Redesigning a nanobody loop against ribosome-binding factor A from Borreliaceae

The surface covered here is mostly greasy. Helices and a strand of the target supply alanine, valine, isoleucine and leucine side chains, with some polar and charged residues among them. The target is ribosome-binding factor A, a bacterial protein that helps mature the small ribosomal subunit. The binder is a nanobody that reaches this surface mainly with its third hypervariable loop, CDR3. Every structure and every binding outcome below was computed from models of the two proteins together; none was measured.

Target sequence: MYKNIKKFKLESFIAQEIGNLIVSGGIKDPRIHSFLTVVKVEFSKDLINAKVFMGSIKEGASLDNAVKALNNAKGFIQSQIIKRIKVRSTPKLLFVKDDSLSKSFYVNKLIEGLNTTREN

Starting nanobody: DVQLVESGGGLVNPGGSLRLSCAASGRTFSDYSMGWFRQAPGKEREFVVAIDTDGKTYDAVSLEGRFTISRDNAKNTVYLQINSLRPEDTAVYYCASFDMLRSSSGRIVLVNIYWGQGTLVTVSS

Predicted structure:
């Protein structure tokens, strides 16, 4: 009961704080650019770990390099989150690219189906 | 906790135009930003255009201004006008809601993105 409400709020707050660190330039790595998106944060069932799903709105920006840099900086990010939202601990963060690959497969199947439906 | 439903996709001829709609529910519509992304076959989802809570718009440079976003807060709806359609615009178009973070230096980051189910636009070749 109490955990479910707080879990959703905490996921949102962590995403917001990661976004704030990125937009303010608080992470000192040039691969971490300001046109990244923090799509969502999802806690594991045991609440020990959380995935941070990342995207980008800037063409030509390397999302792969940004995700690698964010994972290299996750200890710093976790310490800043603790300070900002005044919790005793955060889940261990793992930064990943948004799951576009799975959706890309589904999109391809839909497009293939539509391309074969009409000739008139 | 935002729910988004796109509509208006279909088959169009090159050079044509199409208007997509996205109806939003679940939270106060005027409190968050809206945007459109697309995903073409075999490609990653890419940003198309966004509109913030003040009505300012942001578009992908590579799309050459062919994509125009607008919002109607009274109807909880965002629109995407697509002009001069090309075969490479064939994609599933996703409506999205998010918070837009800005710095005084002009940096922008989108956070907490909710996605619609998508609507397919096919431009015949």
């Amino acid at each position: 009961m109490y955990k479910n409400i707080k879990k959703f709020k905490l996921e949102s707050f962590i995403a917001q704080e990661i976004g704030n660190l990125i937009v303010s330039g608080g992470i000192k790595d040039p691969r971490i650019h300001s046109f990244l998106t923090v799509v969502k944060v999802e806690f594991s069932k045991d609440l020990i770990n959380a995935k941070v799903f990342m995207g980008s709105i800037k063409e030509g920006a390397s999302l792969d390099n940004a995700v690698k840099a964010l994972n290299n900086a996750k200890g710093f990010i976790q310490s800043q989150i603790i300070k900002r939202i005044k919790v005793r601990s955060t889940p261990k963060l793992l930064f990943v690219k948004d799951d576009s690959l799975s959706k890309s497969f589904y999109v391809n199947k839909l497009i293939e189906g539509l391309n074969t439906t009409r000739e008139n | 906790d935002v729910q988004l439903v796109e509509s208006g996709g279909g088959l169009v001829n090159p050079g044509g135009s199409l208007r997509l709609s996205c109806a939003a529910s679940g939270r106060t519509f005027s409190d968050y930003s809206m945007g459109w992304f697309r995903q073409a076959p075999g490609k990653e989802r890419e940003f198309v255009v966004a509109i913030d809570t003040d009505g300012k718009t942001y578009d992908a440079v590579s799309l050459e201004g062919r994509f125009t976003i607008s919002r109607d807060n009274a109807k909880n709806t965002v629109y995407l006008q697509i002009n001069s359609l090309r075969p490479e615009d064939t994609a599933v178009y996703y409506c999205a809601s998010f918070d837009m973070l800005r710095s005084s230096s002009g940096r922008i980051v989108l956070v907490n993105i909710y996605w619609g189910q998508g609507t397919l636009v096919t431009v015949s070749s």

In the starting model, binder residues L110, N112 and I113 paired backbone to backbone with target strand residues V38 and V39. Around them, binder L101, S103, R107 and V109 met the target's V23 region, V111 lay against A15, Q16 and V38, and N112 also hydrogen-bonded to S12. From the framework, F37 and F47 touched target I57, while E46 sat near target E59, two like charges close together. Each mutant below was built on the incumbent, meaning the best design up to that point.

1. The first mutant carried the mutation L110M, in CDR3. Predicted binding was about unchanged, so the starting design remained the incumbent. L110 had touched target T37 and I57 while its backbone bonded to V38. M110 kept all of that, although the modelled pose shifted. Methionine is also hydrophobic and similar in size, which probably explains why the swap was harmless.

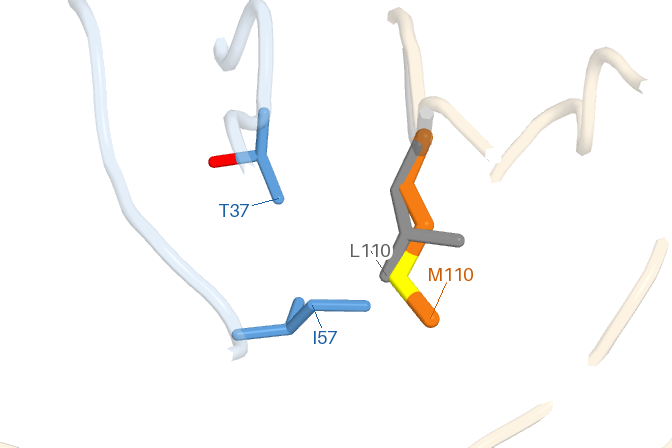
Close-up of L110M, with the old side chain in gray, the new one in orange and target residues T37 and I57 in blue. Each close-up shows one of several predicted models, with close polar atoms joined by dashes; a bond that most other predictions lack is treated as absent in the text.

2. The next mutant combined S103Y, R107N and I108Q, all in CDR3. Predicted binding was far weaker, and the incumbent stayed. S103 and R107 had both touched target V23, R107 also reached S34, and I108 made only light contact nearby. With the three mutations together, the model found no placement it could trust, so there are no new contacts to interpret. Nor can the loss be assigned to any one of them.

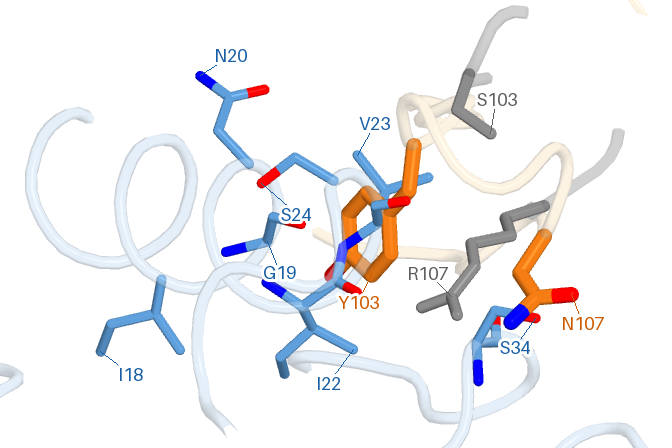
Close-up of S103Y and R107N, laid onto the earlier design's pose, with target residues I18, G19, N20, I22, V23, S24 and S34.

3. I113L was tried next, on the strand-pairing stretch of CDR3. The predicted effect was strongly negative, and the incumbent was kept. I113 had rested on target T37 and V39 and paired with V39 through its backbone. L113 held no steady contact with the target, and the N112 side chain lost its bond to the backbone of S12. Leucine is as large and as greasy as isoleucine, so the different branching of the side chain may be what mattered.

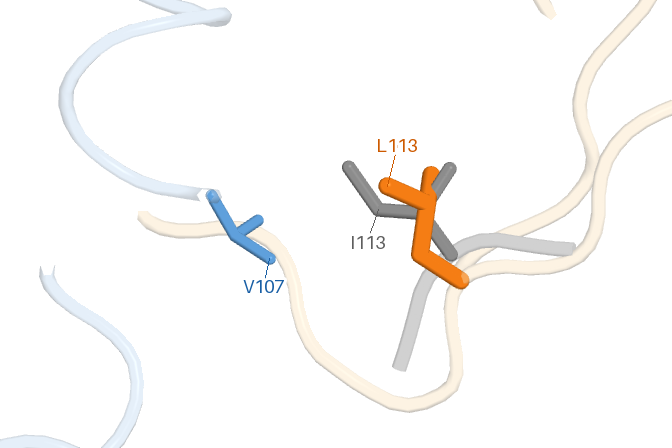
Close-up of I113L, with the old binder laid onto the new pose and target residue V107 drawn.

4. This mutant had V109L, in the part of CDR3 facing the target's I22 and V23. Binding was predicted to be weaker, so the incumbent did not change. V109 had touched both of those residues. In the new model the nanobody sat differently, and L109 lay against target I57, L101 and N108 instead. The extra bulk of leucine may not have fitted the original site.

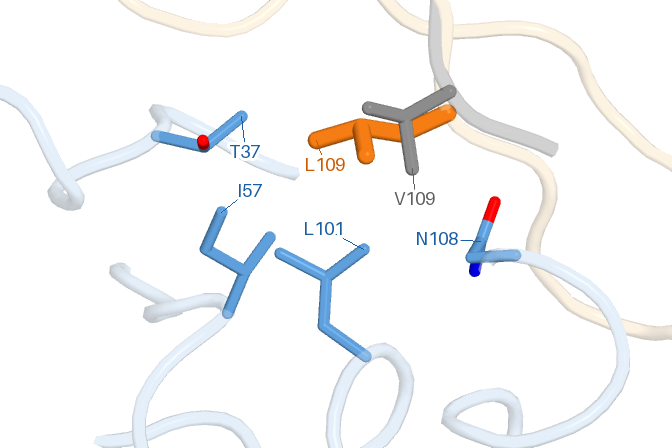
Close-up of V109L, with the old binder laid onto the new pose and target residues T37, I57, L101 and N108.

5. Here the mutation was I108Y. Predicted binding was stronger, and this mutant became the incumbent. I108 had made only light contact with target V23, S34, F35 and L36, whereas Y108 settled against I57. Nearby, binder L101 gained contact with target Q16 and lost V23. A large aromatic ring on a hydrophobic isoleucine is a plausible source of the gain.

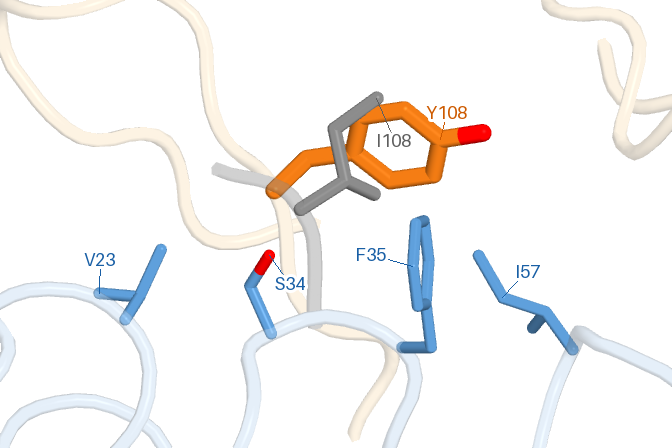
Close-up of I108Y, with target residues V23, S34, F35 and I57.

6. On the Y108 background, R107G was tested. It was predicted to be harmless, neither better nor worse, and the incumbent stayed. The R107 side chain had bonded to the backbone of target V23 and rested on S34; G107 kept only slight contact with both. Arginine's contacts here apparently contributed little to the prediction.

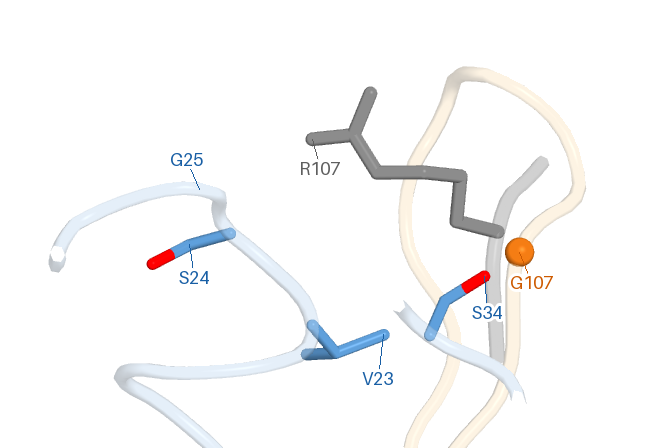
Close-up of R107G, with target residues V23, S24, G25 and S34.

7. L110F came next, at the position where methionine had been tried. This one was predicted to be very harmful, and the incumbent held. F110 kept the backbone bond to target V38 and the contact with I57, but lost T37, and the pose shifted. The flat, bulky ring was probably a poorer fit than a flexible aliphatic chain.

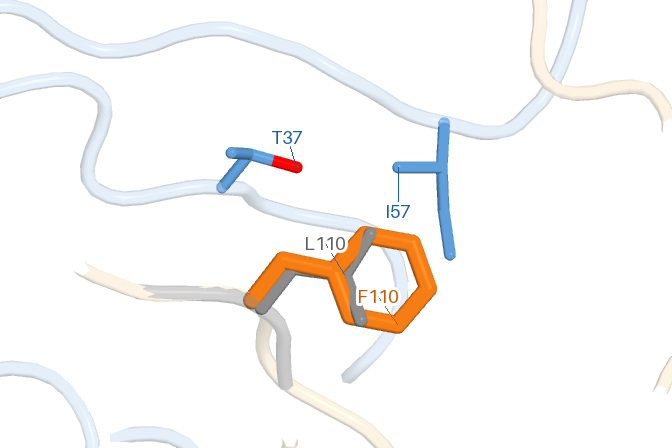
Close-up of L110F, with target residues T37 and I57.

8. V109L was then repeated, now with Y108 beside it. Predicted binding was far weaker, a larger drop than on the starting design, and the incumbent was retained. V109 had been touching target I22, V23 and S34. No reliable pose emerged for L109, so the contacts cannot explain the loss, though the added size is again a reasonable suspect.

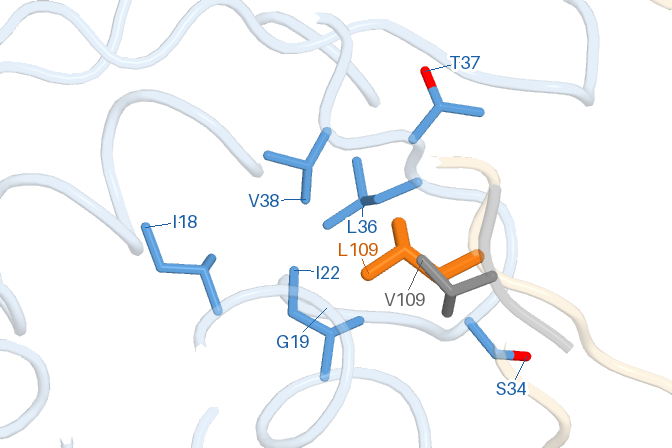
Close-up of V109L, laid onto the earlier design's pose, with target residues I18, G19, I22, S34, L36, T37 and V38.

9. The mutation this time was R107T. Predicted binding hardly moved, and the incumbent was unchanged. As with glycine, the bond to the V23 backbone and the contact with target S34 gave way to light touches on the same two residues. This again suggests that the arginine was dispensable.

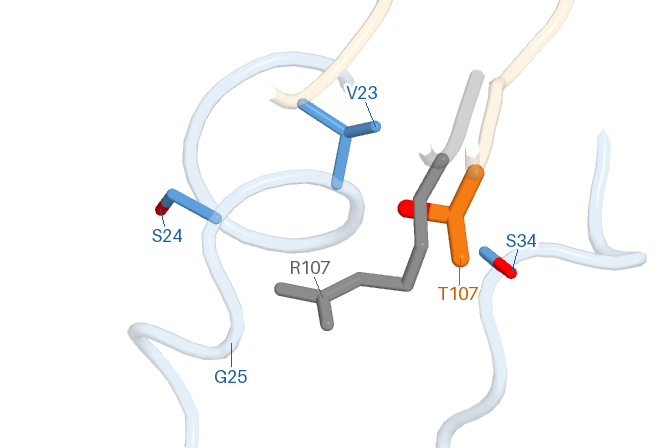
Close-up of R107T, with target residues V23, S24, G25 and S34.

10. V111L changed the residue that lay against target A15, Q16 and V38. The predicted effect was strongly negative, so the incumbent remained in place. The model gave no dependable pose for L111, and what replaced the old contacts is unknown. Valine's smaller side chain may simply suit the space better.

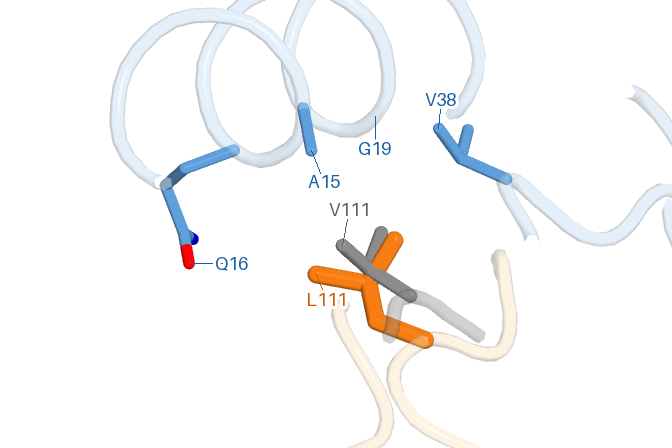
Close-up of V111L, with target residues A15, Q16, G19 and V38.

11. Three CDR3 mutations were combined here: L101F, S103Q and L110F. Predicted binding was much weaker, and the incumbent stayed. The nanobody took up a different pose. F101 gave up target G19 and N20, kept Q16 and added S12; Q103 still met V23; F110 lost T37, I57 and its backbone bond to V38, and lay against target F105 and V107. L110F had already been very harmful alone, so it may account for much of this, but the shares of the other two are unresolved.

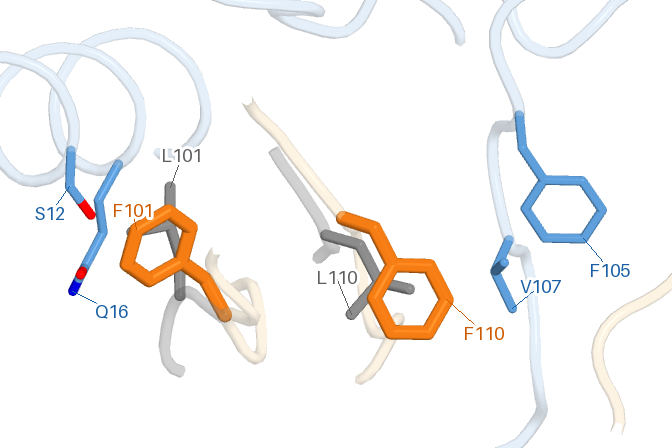
Close-up of L101F and L110F, with the old binder laid onto the new pose and target residues S12, Q16, F105 and V107.

12. This mutant joined S104G, R107G and V111I. It was predicted to bind far less well, leaving the incumbent as it was. S104 had no steady contact before or after. I111 kept target Q16 and V38 but lost A15, while binder D99 and L101 lost their contacts with Q16, and the N112 side chain lost its bond to the S12 backbone. R107G had been harmless alone, so suspicion falls on S104G, V111I or the combination.

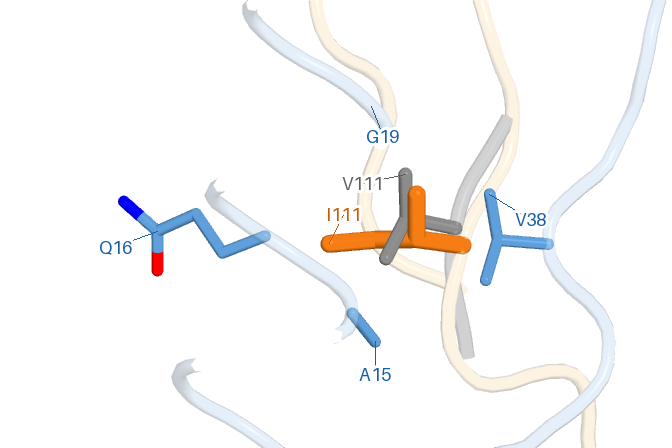
Close-up of V111I, with target residues A15, Q16, G19 and V38.

13. The next set was R107G, Y108I and I113V, with Y108I restoring the original isoleucine. Predicted binding was stronger, and this mutant became the incumbent. I108 now touched target F35 and I57 and formed a backbone-to-backbone bond with S34. V113 kept its backbone pairing and side-chain contact with V39 but lost T37. Binder V109 gained G19, and L101 regained V23 while losing Q16. R107G had been neutral by itself; which of the others helped, or whether they needed each other, was not separated.

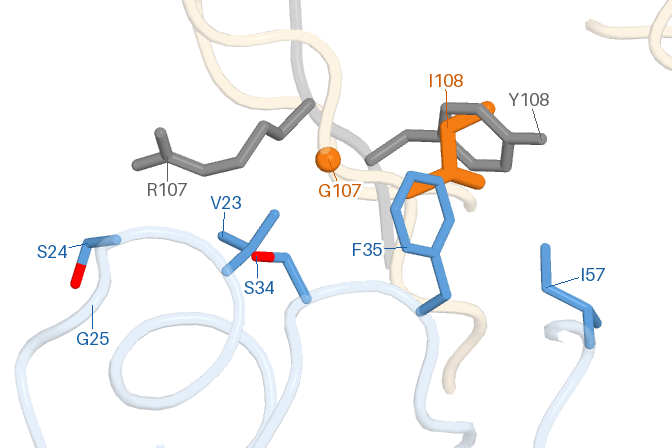
Close-up of R107G and Y108I, with target residues V23, S24, G25, S34, F35 and I57.

14. V109Y, V111T and V113Y were introduced together. The outcome was much weaker predicted binding, and the incumbent kept its place. The three valines had touched, in order, target G19, I22, V23 and S34; A15 and Q16; and V39. No trustworthy pose came back. Two bulky tyrosines and a more polar threonine replaced small hydrophobic side chains, but the harm cannot be divided among them.

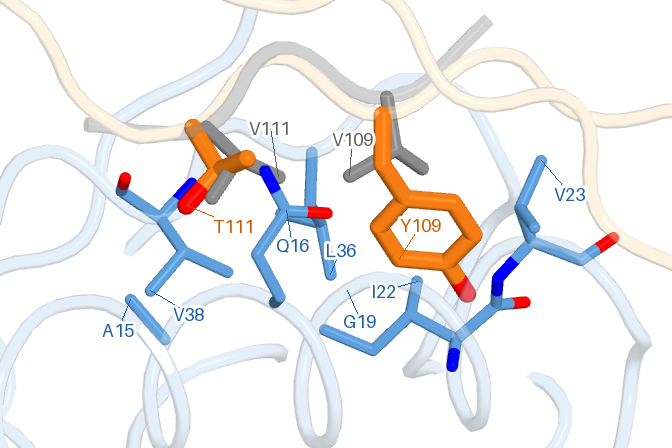
Close-up of V109Y and V111T, laid onto the earlier design's pose, with target residues A15, Q16, G19, I22, V23, L36 and V38.

15. G107N was a single mutation on the new background. It was predicted to be very harmful, and the incumbent survived. G107 had only grazed target V23, S34 and F35, and N107 held no steady contact. The pose shifted, and framework contacts went with it: R45's salt bridge to target D98, F47's contact with I57 and S62's hydrogen bond to E59. Why asparagine should cause this is not clear from the contacts, especially as polar threonine had been tolerated on an earlier background.

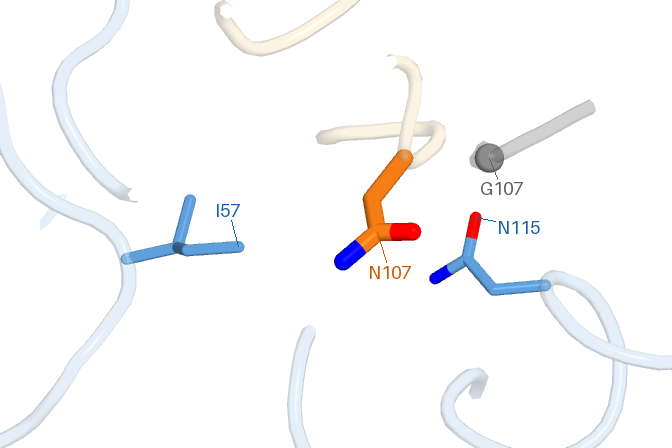
Close-up of G107N, with the old binder laid onto the new pose and target residues I57 and N115.

16. The last mutant carried I108R. Predicted binding fell sharply, and the incumbent was not replaced. I108 lost its backbone bond to target S34 and its contacts with F35 and I57; R108 lay against I111 and L114 instead. The pose shifted, and both F37's contact with I57 and R45's salt bridge to D98 disappeared. A charged side chain is probably a poor substitute in this hydrophobic spot.

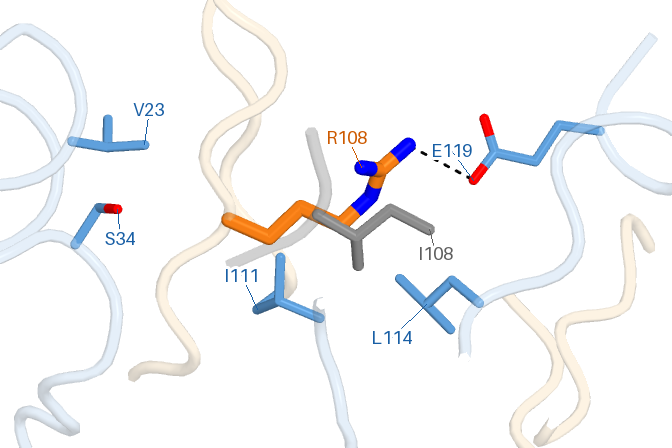
Close-up of I108R, with the old binder laid onto the new pose and target residues V23, S34, I111, L114 and E119.

The best design overall was therefore the mutant with R107G, Y108I and I113V. It differs from the starting nanobody only by R107G and I113V, and its predicted binding is far stronger.

Final nanobody: DVQLVESGGGLVNPGGSLRLSCAASGRTFSDYSMGWFRQAPGKEREFVVAIDTDGKTYDAVSLEGRFTISRDNAKNTVYLQINSLRPEDTAVYYCASFDMLRSSSGGIVLVNVYWGQGTLVTVSS

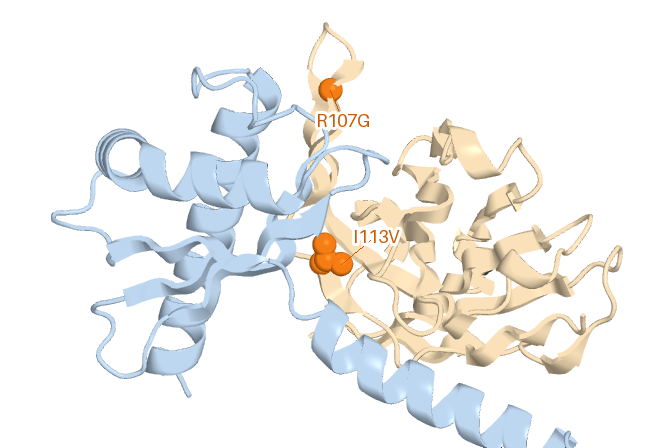
The whole final complex, with the target in pale blue, the binder in pale orange and the side chains that differ from the start as orange spheres.

What does this target seem to want? The predictions favor a CDR3 that pairs with the strand at V38 and V39 and fills the surface around it with modest hydrophobic side chains. At binder position 110, leucine or methionine is favored and phenylalanine is not. At 109, valine is the safest choice, since leucine failed on two backgrounds. At 111, valine is also favored: leucine failed alone, while isoleucine and threonine failed only in combinations. At 113, isoleucine and valine both appear in good designs, and leucine looks harmful.

Position 108 calls for a hydrophobic residue, but the choice depends on its surroundings. Tyrosine improved on isoleucine in the starting design, yet isoleucine returned in the best one, and arginine was harmful there. Position 107 needs no large side chain: arginine, threonine and glycine were predicted to be equivalent on the Y108 background, while asparagine is best avoided. Leucine at 101 and serine at 103 are worth keeping for their contacts with the target helix, though their replacements were never tested alone.

Outside these positions, the final model also has E44 and R45 forming salt bridges with target K97 and D98, and N112 bonding to S12. These are sensible to preserve, although no mutation tested them directly. E46 still sits near target E59, an unfavorable pairing of like charges that was never altered.